Client: What surface of the target, the copper chaperone PCu(A)C from Pseudoxanthomonas composti, does this nanobody cover?

Consultant: A patch of strands and adjoining loops that mixes methionines and other nonpolar side chains with histidines and charged residues. Every structure here is a model, and every verdict on binding is a prediction drawn from a computed interface score.

Client: Here is the target: MRGPRSRHGIMMNLREDEAMCVTNLVRLSLLTLVLSACSGAPPSSAGVEVTDAWIRASPSPVLAGYLTLTQHGDRPDRLRAITSPRFGRIEMHQVSHEGGVMRMRALPEGVTLPPGERVRFAPGANHLMLFDAKPAVQAGETVPLTLRFEQAPPRTIQVAVRPAG

And the starting nanobody, numbered sequentially along its chain rather than by an antibody scheme: QVQLQESGGGVVGPGGSLRLACAFSGRTDTPYVMAWFRQTPGEERDFVAAITSTGGLTSYGDFVEGRFTITRDNAKNTVNLQMNFLKPEDTADYYCAAGFDDGDPGTFDYWGQGTQVTVSS

Folding the sequences together gives this model.
């Protein structure tokens, strides 16, 4: 049955060749295997959407950065780290307002990405701090940031540097 | 009105040490970030060091090479720069800068007038 025949005209084989009552096994298995393979695939990194990413220029190697993350997958994920060859260290910071005072705290474990929820890093709110720019970044540049997730594969984005102000 | 005043500049030999201080006044809230910059005449301003109000985050310019330490004393409204193992190339005007939390992080809205550091060979 199966020699090197056309695939739409044939229902063959597989290792080997042979043959036999193996042939009915192969044909039934082909149909079931296709269905099983489709249902077994893990969620892809395409489940986390990244939008509105930018960096504010500064005269120092200490900069502010912003982005929005939306987990479109069915399970929560976590953004645990961000790296770039252009910075010595990148930290995620939480902002709170207590008694009229803005307080900032580092988030060394990163941020949780609940399914369907927008997680925003925006001016006056949570943000990235980007330390030790090498070389110094200027407005109009684009720099790579690599986002590292707990579940999804790492993802590199190109991020615009906007003027201060 | 926020004012920043640097002190502690002077003349020192190579390998010597100086401690700069910067005091802020004119607001009751604490600056989110304070920093030191330096400038040699005819050159662009260089980043030296920065520290956040929580005191846990510091950053240094590459030329510092572990020789300088930025610290913050919130009780005295000051930031200090301890400079050790000074080299002739550290000769510059040193400026203090501050950013407050009603702006974006990492910005510097206020600057001092500077203090001169001279390292003579």

What do P105I and F108L in the binder's CDR3 do?

Consultant: They are predicted to be harmless, with no real gain. Neither the start nor this design settles into a reliable pose, so contacts cannot explain it. The start remains the parent sequence, the best so far and the base for each new design.

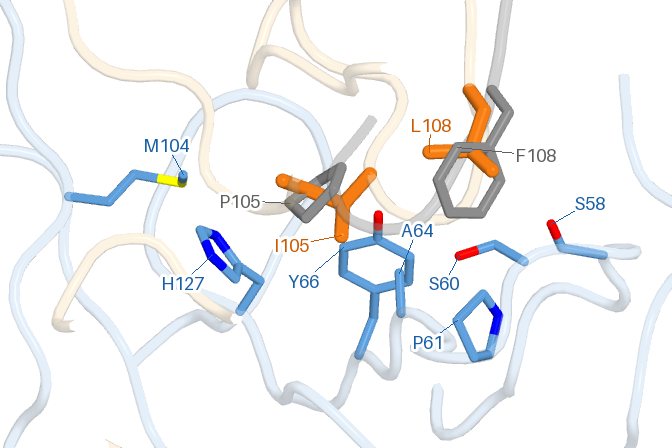
P105I and F108L near target S60, M104 and H127, with old side chains gray, new ones orange and target residues blue. Here and below, any dashes link polar atoms that lie close in one sampled model; the text goes by what most predictions agree on, which may be fewer bonds.

Client: What about Y32A in CDR1 with G106L in CDR3?

Consultant: Predicted affinity decreases. One edit removes an aromatic ring and the other adds bulk, but without a trustworthy pose I cannot blame either. Both are dropped.

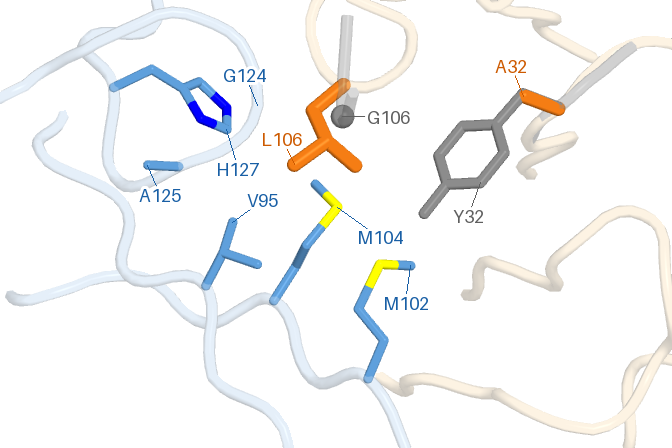
Y32A and G106L with target M102, M104 and H127.

Client: And P105H alone?

Consultant: It is level with the parent sequence by the score. Histidine frees the backbone from proline's ring, yet the placement stays uncertain, and the edit is left behind.

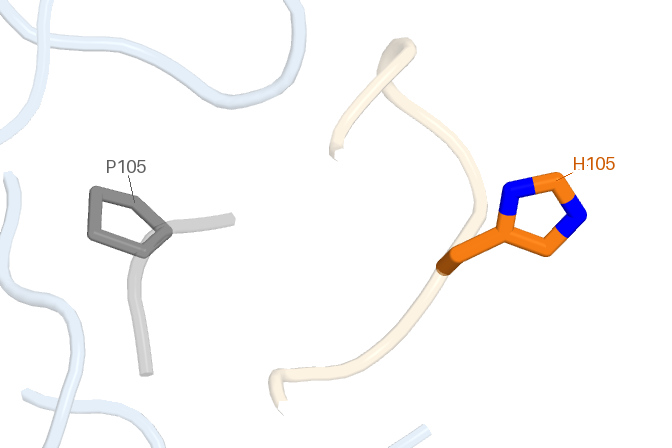
P105H, with no target residue close enough to draw.

Client: How does D101A in CDR3 fare?

Consultant: It is a predicted gain and becomes the parent sequence. A credible pose appears, with binder A101 against target M102 and M104. Aspartate is costly to bury beside methionines, so a small nonpolar side chain probably suits this spot better.

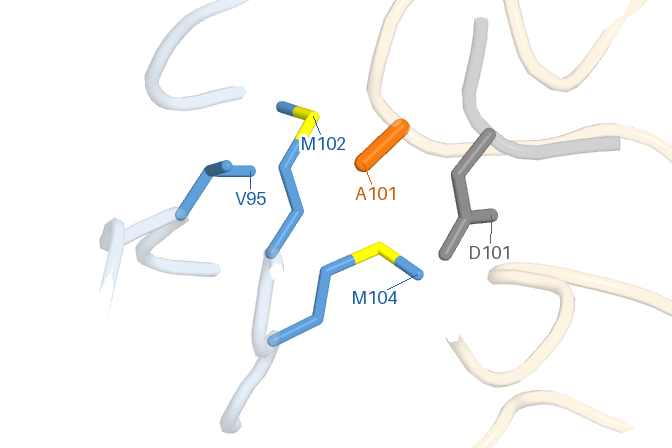
D101A with target V95, M102 and M104.

Client: What happens with D29L in CDR1?

Consultant: Predicted affinity decreases sharply. Binder D29 only grazes target V101 and M102, and with leucine the pose becomes unreliable. Those nonpolar neighbors might seem to welcome leucine, but this loop position may need a small or polar residue. D29 stays.

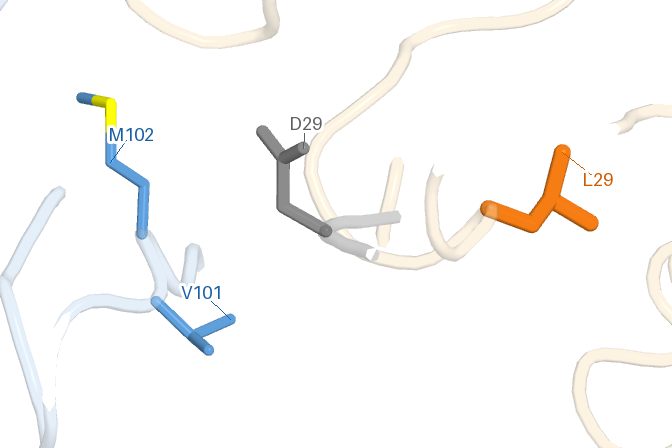
D29L with target V101 and M102.

Client: And A101V with T107L, both in CDR3?

Consultant: The pair is predicted to be harmless, but no better, and is not kept. Binder V101 meets target M102 and M104 as alanine does, while L107 retains threonine's contact with target R56 and also reaches A164. Both positions appear to tolerate extra nonpolar bulk.

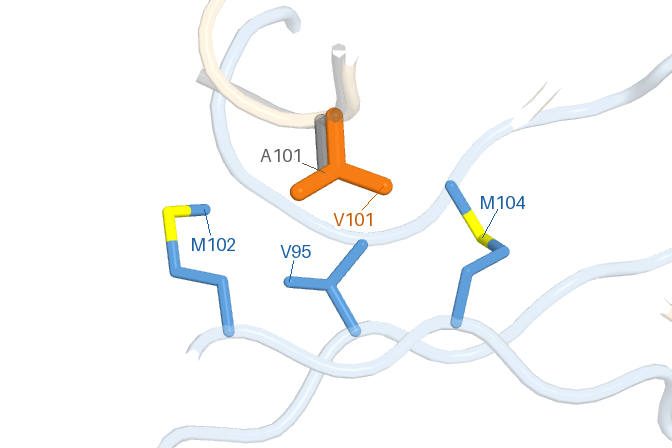
A101V with target V95, M102 and M104.

Client: What of S59G in CDR2 with D104I in CDR3?

Consultant: This design is inferior by the score, and is set aside with its pose in doubt. Binder S59 brushes target P61, V62 and D132, whereas binder D104 forms a salt bridge with R56 and a hydrogen bond to Y66. Isoleucine can make neither bond, a plausible cause, though glycine may also loosen CDR2.

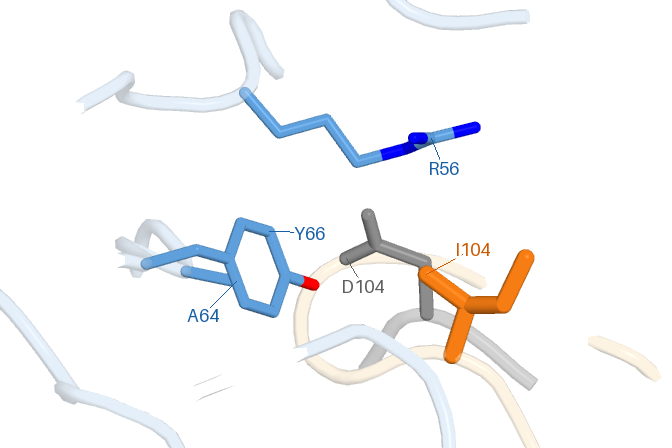
D104I with target R56, A64 and Y66.

Client: How about D102E and F108M in CDR3?

Consultant: They are predicted to be harmful and are discarded. In the parent sequence, binder D102 rests on target M102, and binder F108 on target S60. The edits preserve charge and nonpolar character, yet no dependable pose remains. Shape may matter at either position.

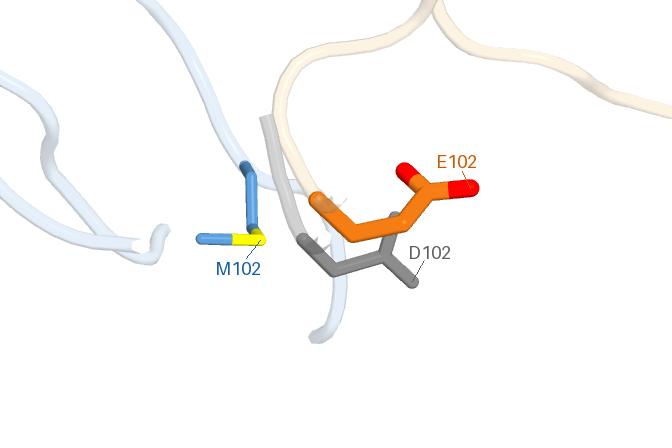
D102E with target M102.

Client: What do G103N and G106E do in that loop?

Consultant: They bring a large predicted loss, so both glycines stay. Binder G103 has no lasting target contact, while G106 hydrogen-bonds through its backbone to target S58. The edited design has no clear pose. Asparagine may restrict the loop, or glutamate may bring charge too near target V62 and A64.

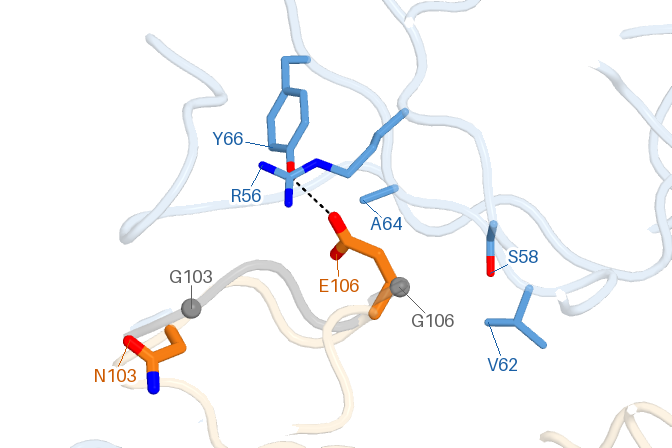
G103N and G106E with target R56, S58, V62 and A64.

Client: And D29V in CDR1 with S59H in CDR2?

Consultant: Predicted affinity decreases steeply, and neither is kept. Binder D29 lightly touches target V101 and M102, and binder S59 skims P61, V62 and D132; after the edits, the pose is uncertain. Valine echoes the nonpolar leucine at 29, but histidine could also crowd its neighbors.

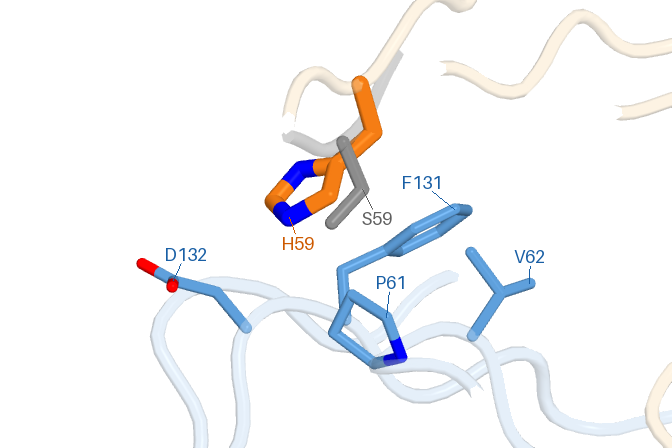
S59H with target P61, V62, F131 and D132.

Client: What about P105K with T107D in CDR3?

Consultant: The result is a predicted loss, leaving the parent sequence unchanged. Binder P105 nestles against target A64, H127 and M129, and T107 against R56. The new design cannot be placed reliably. Burying lysine there could be costly, and any attraction between aspartate and R56 does not rescue the pair.

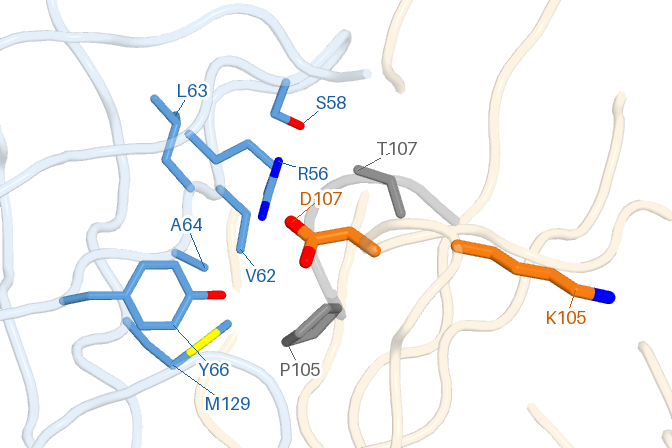
P105K and T107D with target R56, A64 and M129.

Client: And L57D in CDR2 with F108L in CDR3?

Consultant: They are predicted to be harmful and are not carried forward. Binder L57 lies against target R89 and F131, and F108 against S60, but the edited pose is unresolved. Aspartate might be repelled by nearby target E91, though losing the ring at binder 108 could matter too.

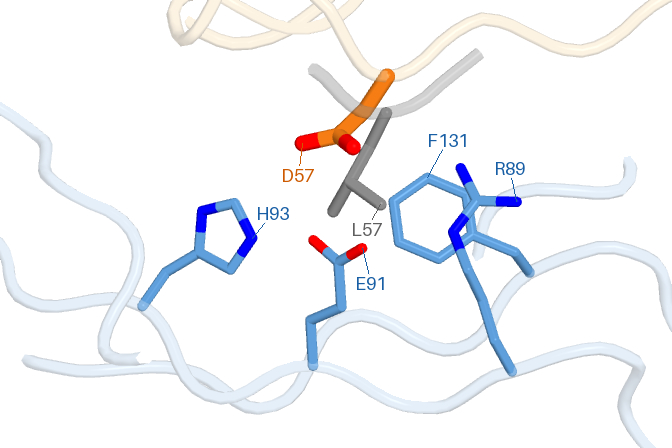
L57D with target R89, E91, H93 and F131.

Client: How does L57S with G106L fare?

Consultant: It is far superior by the score and becomes the parent sequence. Binder S57 gives up target R89, keeps F131 and hydrogen-bonds to E91, which suits a neutral hydroxyl. Binder L106 retains the backbone bond to target S58 and adds packing against V62, L63, A64 and M129, apparently filling a nonpolar space. Binder G103 also gains a backbone bond with target G124.

Neither edit earns the credit alone. G106L was part of a predicted loss alongside Y32A, on a parent sequence lacking A101, so context may matter.

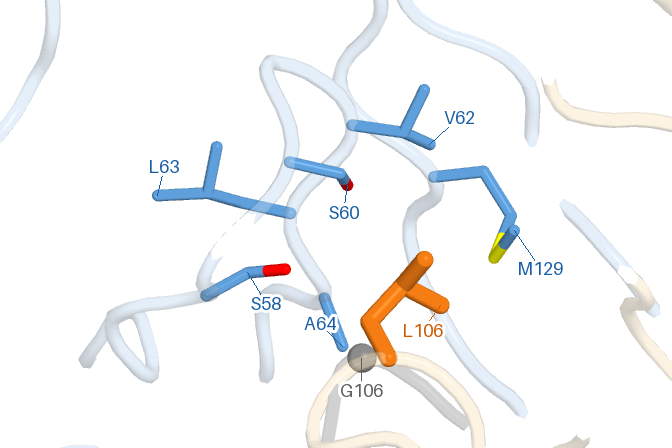
G106L with target S58, V62, L63, A64 and M129.

Client: What about Y32Q in CDR1 with P105L in CDR3?

Consultant: Predicted affinity increases, and both join the parent sequence. Binder Y32 hydrogen-bonds to target H93 and contacts M104 and M129. Q32 instead bonds to the target's M102 backbone and lies against M102 and M104. Binder L105 keeps proline's contact with H127 and adds M104, a good partner for leucine.

Elsewhere, binder T52 gains target M129 and binder S59 gains F131. Binder G103 and D104 lose their bonds to target G124 and Y66, and F108 leaves target P59. The benefit may come from this wider rearrangement.

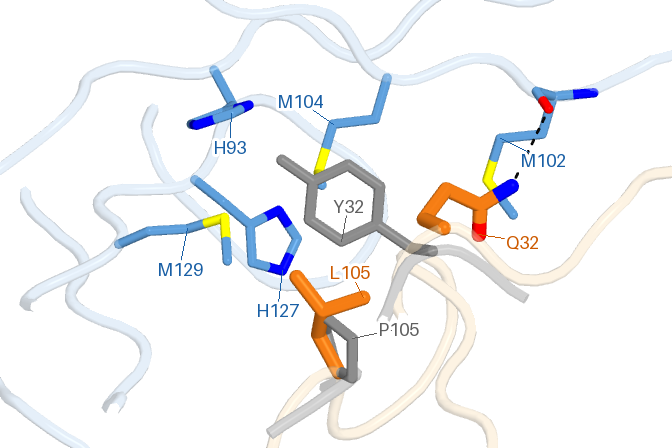
Y32Q and P105L with target H93, M102, M104, H127 and M129.

Client: And D29S in CDR1 with T54M in CDR2?

Consultant: The pair is predicted to be helpful and is kept. Binder D29 touches target V101, whereas S29 sits against M102 and hydrogen-bonds to its backbone, which leucine and valine side chains cannot do. Binder M54 keeps threonine's contact with target R105 and, being longer, reaches M104. Binder F100 also gains target M102. Either edit could drive the gain.

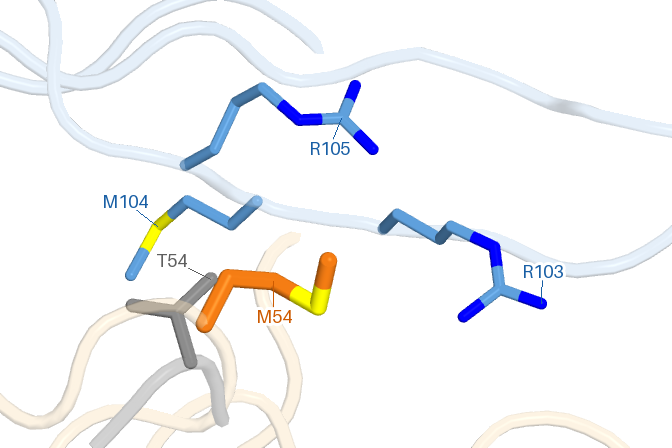
T54M with target R103, M104 and R105.

Client: Which design is best overall?

Consultant: This last one, carrying D29S, Y32Q, T54M, L57S, D101A, P105L and G106L. It is far superior to the start by the score, with a confidently modeled interface: QVQLQESGGGVVGPGGSLRLACAFSGRTSTPQVMAWFRQTPGEERDFVAAITSMGGSTSYGDFVEGRFTITRDNAKNTVNLQMNFLKPEDTADYYCAAGFADGDLLTFDYWGQGTQVTVSS

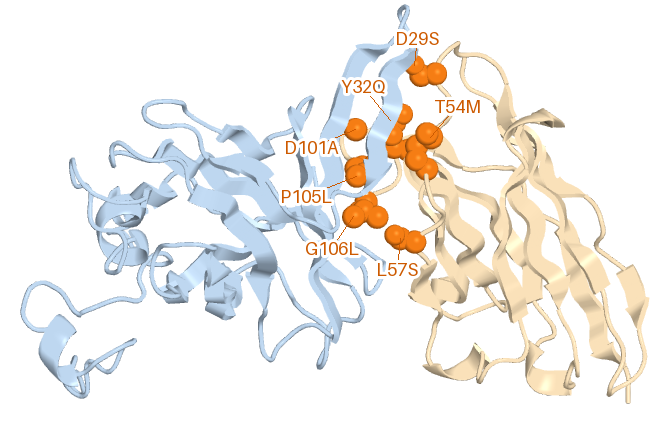
The whole final complex, target pale blue and binder pale orange, with side chains that differ from the start as orange spheres.

Client: So what does this target want from a binder?

Consultant: The predictions favor nonpolar packing around target M102, M104 and M129: a small residue at binder 101, methionine at 54, and leucines at 105 and 106, the latter also covering target V62 to A64. Framework F37 and F47 cover the target's P59 to P61 loop.

They also favor neutral hydrogen-bond donors at binder 29 and 32 for the target's M102 backbone, serine at 57 for E91, serine at 59 for D132, and aspartate at 104 for R56. They disfavor aspartate at 101 and branched nonpolar residues at 29. New charges at 57, 105, 106 and 107 also look best avoided, though that evidence comes only from paired edits.